Side-chain swaps in a nanobody against a thioredoxin domain-containing protein

The surface this nanobody covers lies toward the C-terminal end of a thioredoxin domain-containing protein from Pseudomonadota, where a stretch of β-sheet meets a helix and its short tail. All structures here are computed, and every gain or loss in binding is a judgment drawn from a modelled interface, with nothing measured.

Target sequence: MLEPTDLEQFNQHLQSDGAVLVLFGGAHCGVCQVIKPKLESLISGQFPDITLLYVDCERQPGICGQSVVFSLPTVKLFLDGQLSLEKSRSFSLMELERELGRLIELWRP

Starting nanobody sequence: QVQLQESGGGLVQAGGSLRLSCTTSGFTDSLKIVSWFRQAPGEEREFVGAISAKKGRTDYADSVKGRFTISRDNAKNTFYLQMNSLKTEDTAVYYCAAMRFGYALRVENYDYWGQGTQVTVSS

Predicted starting complex, target first:
């Protein structure tokens, strides 16, 4: 899971053509630490065309501020630079998997 | 400034088939996603399926997968919903909807909506 070093690098990932899923979390978010490895396994196993990013909102408050992240965990999917899915706080990975499958199928060439 | 018009609704027996049409007019080159939704009385609008307007890729709600097919006729600016093996629970007003940008398939993100066409499946 990639961790952008600053806002400029984060924006470069989002500006590329492609599918980018961002997990917003933090060191004091226990739920974030539980879902992080599960999300990495889901994406690497079923969605290899998704670039998965992790943003620590305590270390990168500028990224989370610009992304309008008010609660942790939050996941956001960008397709060709457009926000296409958002889930925050309590969401099931099974529901996320289903929604990702739908959107990736419509997005693919 | 896109207009959508559904047609093809009606009464059909369970197990039967029906094809709905969504005719598009106006600045239709701007469309990215065309979707079908349905609404039964007293319920919220339910996603049925979507097609990427230019690429033709499709996906469907689990409740209709394998029975319903979305297609496009480029020459007629028309999107179709082919409904097979109809069940009484498919009874609803069916809407076509379109969005110009992104892939967020939530009701509030669709820019254009048709008026709806009634489908009634009798037992």
């Amino acid at each position: 899971m990639l961790e952008p070093t600053d806002l400029e690098q984060f924006n470069q990932h989002l500006q590329s053509d492609g599918a980018v899923l961002v997990l917003f979390g933090g060191a004091h978010c226990g739920v974030c630490q539980v879902i992080k490895p599960k999300l990495e396994s889901l994406i690497s196993g079923q969605f290899p065309d998704i670039t998965l990013l992790y943003v620590d909102c305590e270390r990168q408050p500028g990224i989370c501020g610009q992304s309008v992240v008010f609660s942790l965990p939050t996941v956001k999917l960008f397709l060709d630079g457009q926000l296409s899915l958002e889930k925050s706080r309590s969401f099931s990975l099974m529901e996320l998997e289903r929604e990702l499958g739908r959107l990736i199928e419509l997005w693919r060439p | 400034q896109v207009q959508l018009q559904e047609s093809g609704g009606g009464l059909v027996q369970a197990g039967g088939s029906l094809r709905l049409s969504c005719t598009t007019s106006g600045f239709t080159d701007s469309l990215k996603i065309v979707s079908w939704f349905r609404q039964a009385p007293g319920e919220e609008r339910e996603f049925v399926g979507a097609i990427s307007a230019k690429k033709g890729r499709t996906d469907y709600a689990d409740s209709v997968k394998g029975r319903f097919t979305i297609s496009r006729d480029n020459a007629k600016n028309t999107f179709y919903l082919q409904m097979n093996s109809l069940k009484t629970e498919d009874t609803a007003v069916y809407y076509c909807a379109a969005m110009r940008f992104g892939y967020a398939l939530r009701v509030e993100n669709y820019d254009y909506w048709g008026q709806g066409t009634q489908v009634t499946v009798s037992s």

Residues are numbered sequentially along each chain, without an antibody numbering scheme. Every swap is made in the binder, on the best design so far, called the current lead.

Step 1 makes A50D/S52I/K55W in CDR2. The starting design cannot be placed reliably on the target, so the old residues have no known partners. The variant is a poorer predicted binder. Its placement is also uncertain, leaving no contacts to explain the result.

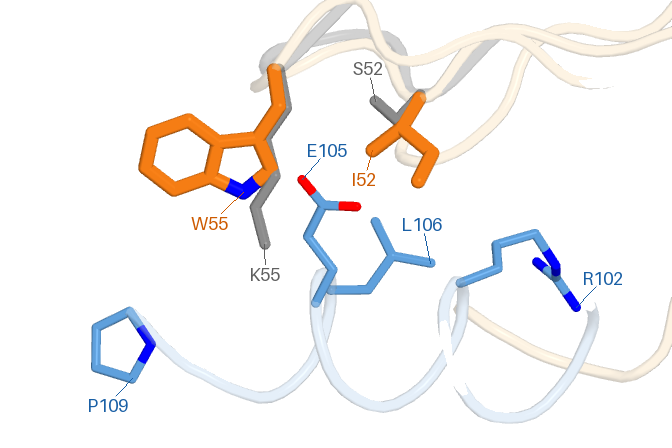
K55W and S52I near target Arg102, Glu105, Leu106 and Pro109, with the old binder laid onto the new pose, old side chains in gray, new ones in orange and target residues in blue. Only one of the repeated predictions is pictured each time, with dashes for its possible hydrogen bonds; the text follows the consensus of the predictions, so the two can differ.

Step 2 combines S52Y/R57Q/G102H across CDR2 and CDR3, again at positions without assignable contacts. Predicted affinity falls. No dependable binding mode emerges, and the loss cannot be traced to any one swap.

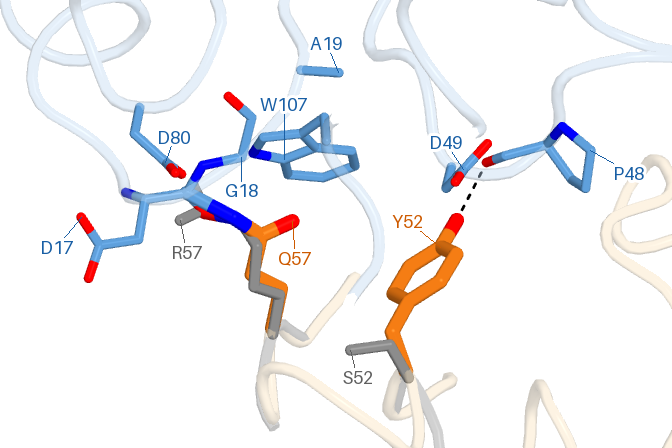
R57Q and S52Y, with the old binder overlaid on the new pose, near target Asp17, Pro48, Asp49, Asp80 and Trp107.

Step 3 tries I51Y/Y103H, replacing a CDR2 isoleucine and a CDR3 tyrosine whose partners are unknown. The pair is expected to hurt. The modelled complex remains too uncertain to say why.

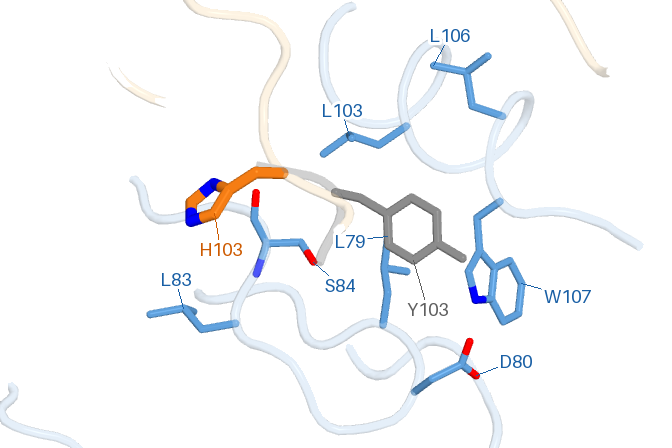
Y103H among target Leu79, Ser84, Leu103, Leu106 and Trp107.

Step 4 changes that same tyrosine alone, with Y103N. This is predicted to weaken binding. A small polar side chain may be a poor substitute for a large ring here, though there is no trustworthy pose to confirm it.

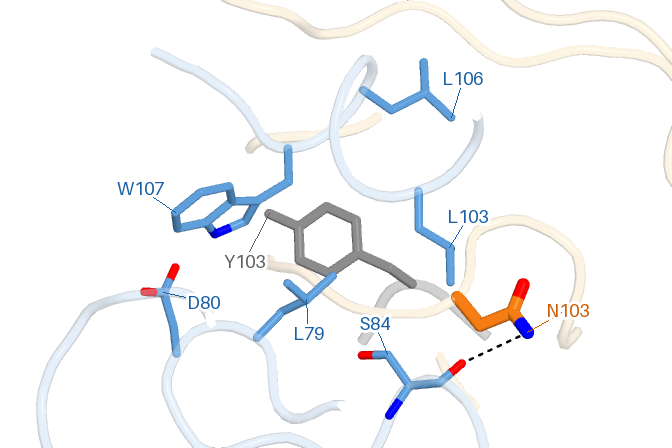
Y103N beside target Leu79, Asp80, Ser84, Leu103, Leu106 and Trp107.

Step 5 applies K55D/R57W, removing positive charges from CDR2 that have no established partners. The result is expected to be a weaker binder. Its position on the target is unresolved, as is the cause, and the starting design remains the current lead.

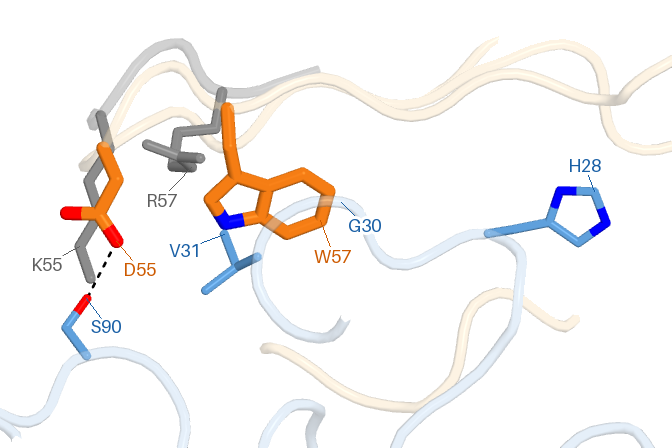
R57W and K55D near target His28, Gly30, Val31 and Ser90, with the old binder superposed on the new pose.

Step 6 introduces F101E, exchanging a CDR3 phenylalanine of unknown contacts for an acid. Predicted affinity rises, and the swap is carried forward. The nanobody now takes a defined position, yet its Glu101 only grazes target Gln82. So slight a contact does not explain the gain, which may instead come from how the loop arranges itself with a polar residue here.

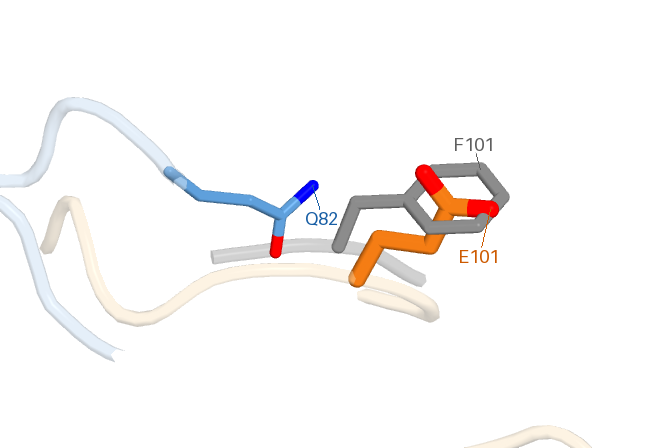
F101E next to target Gln82.

Step 7 makes Y103L/A104N in CDR3. In the current lead, Tyr103 rests against target Leu79, Leu106 and Trp107, and Ala104 against target Ser84. The variant is a better predicted binder and becomes the current lead. Binder Leu103 keeps the tyrosine's partners, adds target Leu103 and forms a backbone hydrogen bond to target Ser84, which binder Asn104 also touches. Leucine plausibly fits this hydrophobic patch between sheet and helix well, although the two swaps cannot be separated.

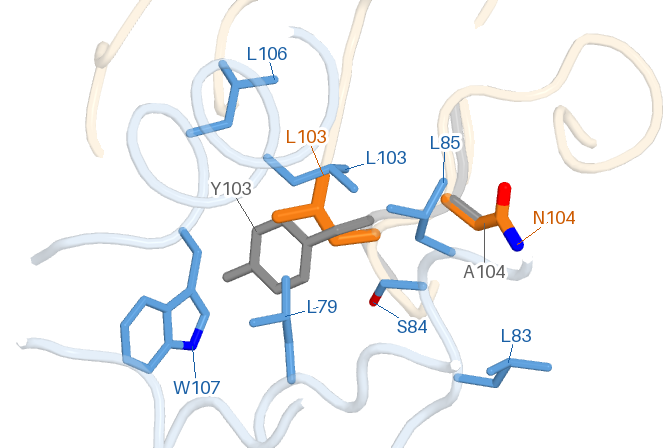
Y103L and A104N with target Leu79, Ser84, Leu85, Leu103, Leu106 and Trp107.

Step 8 tests K55R/G102L/L103Y. Beforehand, binder Lys55 hydrogen-bonds to the backbone of target Trp107 and leans on target Pro109, the backbone of binder Gly102 bonds to target Gln82, and binder Leu103 fills the hydrophobic patch. The combination is predicted to strengthen binding, and all three swaps are kept.

Binder Arg55 does what the lysine did, but CDR3 shifts register. Its Leu102 takes over target Leu79, Leu103 and Trp107 along with the backbone bond to Ser84, while its Tyr103 lies along target Leu83, Ser84 and Leu85. Binder Asn104 trades its packing against target Ser84 for a backbone-to-backbone hydrogen bond and reaches target Leu85. Covering both patch and strand may outweigh the loss of a salt bridge from binder Asp62 to target Arg98 and of contact between binder Leu105 and target Arg102.

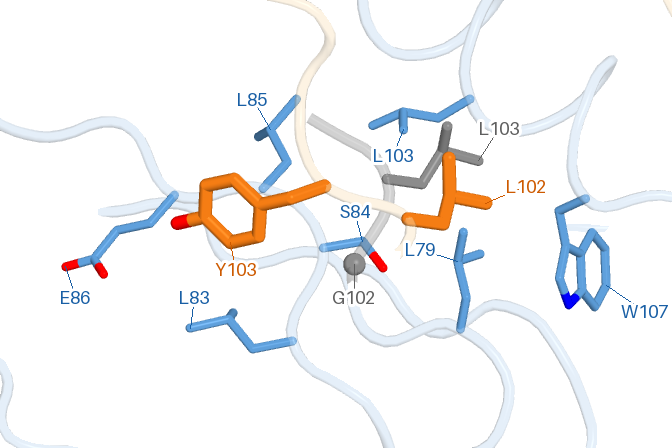
L103Y and G102L, with the old binder laid onto the new pose, beside target Leu79, Leu83, Ser84, Leu85, Leu103 and Trp107.

Step 9 makes Y103L alone, replacing the ring that covers target Leu83 through Leu85. Predicted affinity falls. The leucine only brushes target Leu83, Ser84 and Leu103, and binder Arg106 loses its salt bridges to target Glu95 and Glu99, although binder Leu102 gains target Leu106. With the patch now filled by its neighbour, position 103 apparently has a different job than in step 7, one better served by a broad ring.

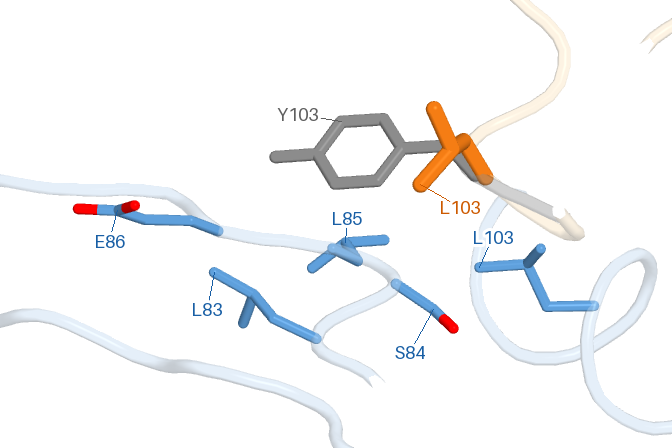
Y103L alongside target Leu83, Ser84, Leu85, Glu86 and Leu103.

Step 10 applies R55L/Y103P to the arginine that meets target Trp107 and Pro109 and the tyrosine on the strand. The variant is expected to be a much weaker binder. The nanobody moves elsewhere, with its Leu55 against target Glu58 and Arg59 and its Pro103 just reaching target Val31. Leucine offers no side-chain hydrogen bond and proline constrains the backbone, so either could undermine the earlier arrangement.

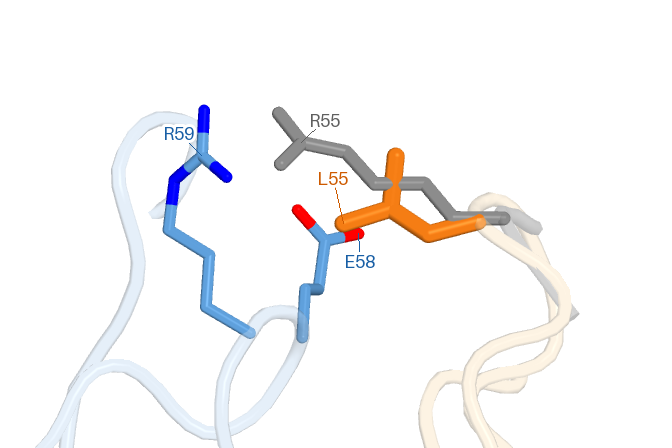
R55L near target Glu58 and Arg59, with the old binder overlaid on the new pose.

Step 11 makes A50G, removing a CDR2 methyl group that sits against target Leu106. The swap is expected to hurt. Glycine scarcely reaches that leucine, and binder Leu105 exchanges target Leu103 for target Arg102. Binder Asp59 gains contact with target Leu106, but an acid is probably a poor replacement for the lost nonpolar cover.

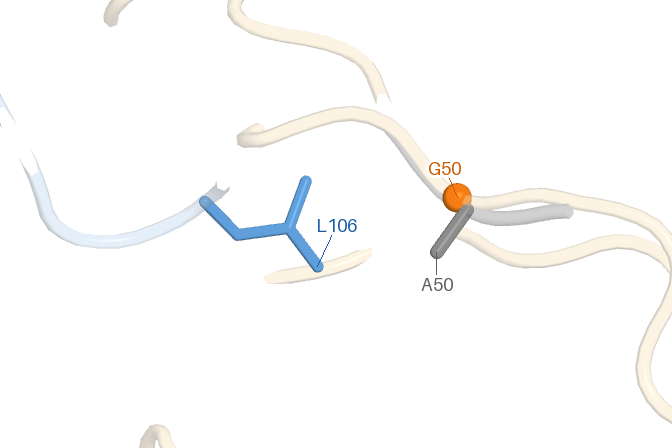
A50G beside target Leu106.

Step 12 introduces R55K/T58S in CDR2. Binder Arg55 bonds to the backbone of target Trp107 and touches Pro109, while binder Thr58 skims target Glu105 and Leu106. Predicted affinity rises, and this becomes the current lead. Its Lys55 keeps the hydrogen bond without the proline contact, and its Ser58 stays peripheral. Binder Leu102 gains target Leu106, while binder Arg57 loses a bond to the backbone of target Arg108. Better seating in the patch may account for the gain, but neither swap can claim it alone.

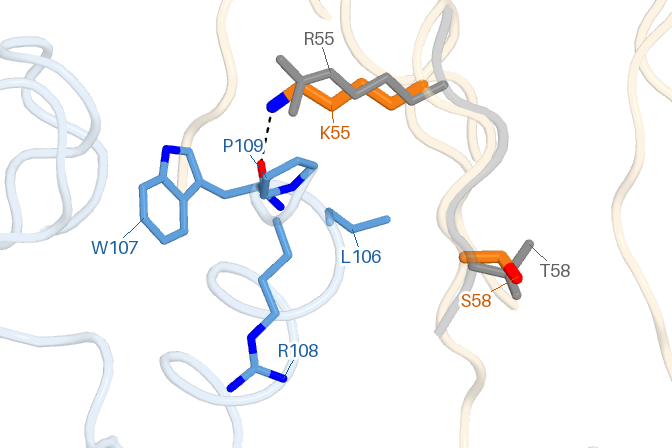
R55K and T58S with target Leu106, Trp107, Arg108 and Pro109.

Step 13 tries Y103R/N104D. Binder Tyr103 covers the strand, and binder Asn104 pairs with the backbone of target Ser84, touches target Leu85 and hydrogen-bonds to target Glu99. The variant is a poorer predicted binder. Its Arg103 makes only glancing contacts, and its Asp104 holds the strand but loses Glu99, as might follow from bringing two acids together. The salt bridge from binder Arg106 to target Glu95 also disappears.

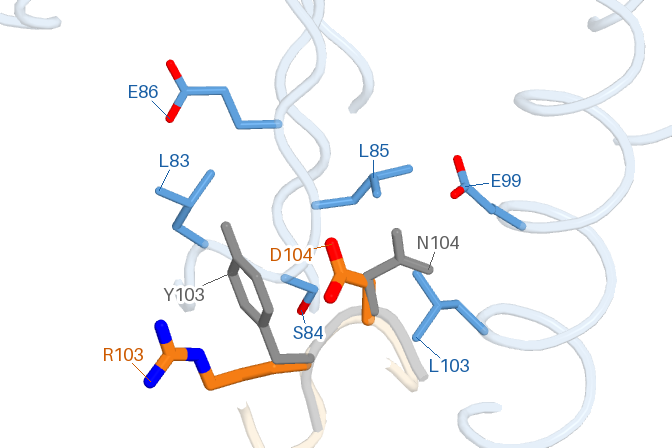
N104D and Y103R near target Leu83, Ser84, Leu85, Glu86, Glu99 and Leu103.

Step 14 makes S58T/Y103R, changing the serine at the edge of target Glu105 and Leu106 and the tyrosine on target Leu83 through Leu85. This is predicted to weaken binding. Binder Thr58 remains marginal, binder Arg103 hardly engages the strand, and binder Leu102 loses target Leu106. A new salt bridge between binder Asp59 and target Arg102 evidently does not compensate. Losing the ring is a likely cause, though threonine may contribute.

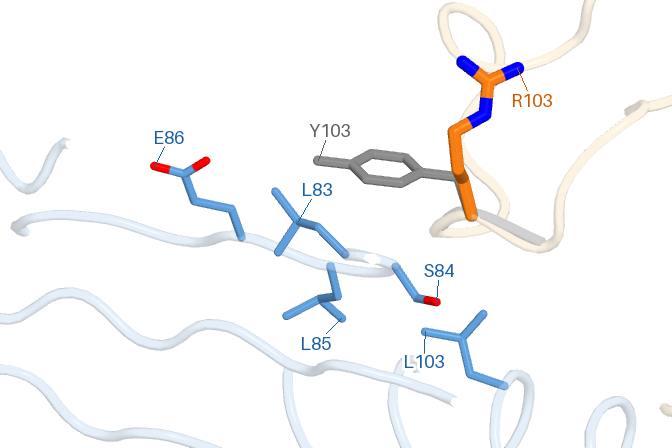
Y103R beside target Leu83, Ser84, Leu85, Glu86 and Leu103.

Step 15 combines A50Y/R57W. Binder Ala50 touches target Leu106. Binder Arg57 forms a salt bridge with target Glu105, bonds to the backbones of Glu105 and Pro109, and lies against target Arg108 despite their like charges. Predicted affinity falls sharply, and the nanobody can no longer be placed reliably. Tyrosine may be too large for the alanine's space, and tryptophan cannot reproduce the arginine's polar network.

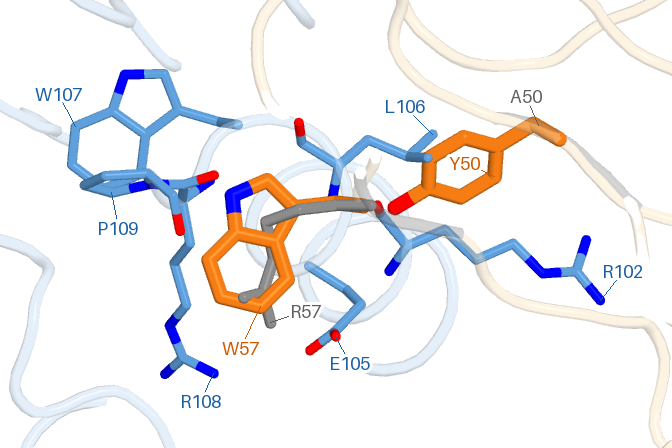
R57W and A50Y, with the variant laid onto the earlier design's pose, near target Arg102, Glu105, Leu106, Arg108 and Pro109.

Step 16 tests I51W at a CDR2 residue that only grazes target Leu106. Predicted affinity is essentially unchanged, and the current lead stays. The tryptophan finds no consistent partner, although binder Arg57 picks up target Leu106. This side chain probably contributes little to the interface.

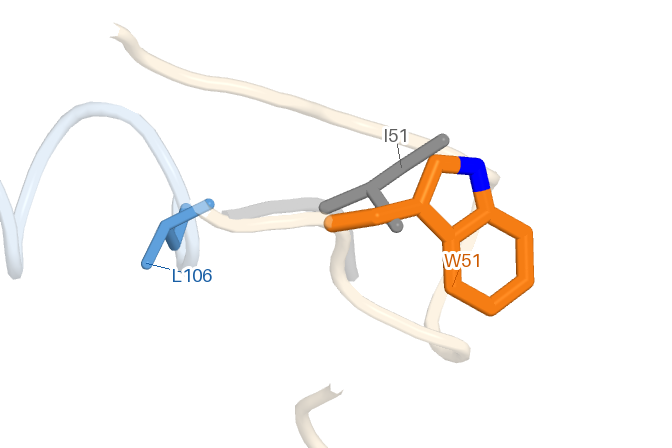
I51W with target Leu106.

The best design overall is the one from step 12. It differs from the start by T58S/F101E/G102L/A104N, has a confidently modelled interface and is expected to be a far stronger binder.

Final sequence: QVQLQESGGGLVQAGGSLRLSCTTSGFTDSLKIVSWFRQAPGEEREFVGAISAKKGRSDYADSVKGRFTISRDNAKNTFYLQMNSLKTEDTAVYYCAAMRELYNLRVENYDYWGQGTQVTVSS

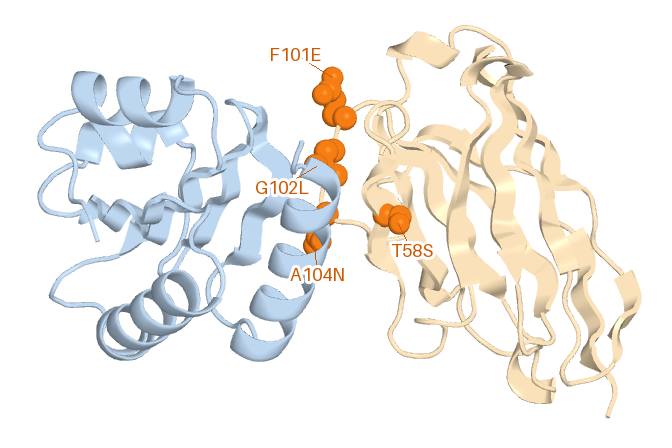
The whole final complex, with the target in pale blue, the binder in pale orange and side chains that differ from the start as orange spheres.

The predictions favor a binder that fills the target's hydrophobic patch while following the neighbouring strand. In CDR3, that means leucine at 102 against target Leu79, Leu103, Leu106 and Trp107, supported by leucine at 105. It also means tyrosine at 103 along the strand, a neutral amide at 104 to bond with target Glu99, and arginine at 106 opposite target Glu95. Glutamate is preferred to phenylalanine at 101, despite making little contact.

Along the helix, the favored design covers target Leu106 with its Ile33 and Ala50, and target Arg102 with its Phe47 and Asp59. Arginine at 57 engages target Glu105 and the tail, and either lysine or arginine at 55 reaches the backbone of target Trp107. Once the loop sits this way, the predictions disfavor leucine at 103 and glycine at 50. On the evidence of combined swaps, they also argue against arginine or proline at 103, an acid at 104, leucine at 55, and bulky aromatics at 50 and 57.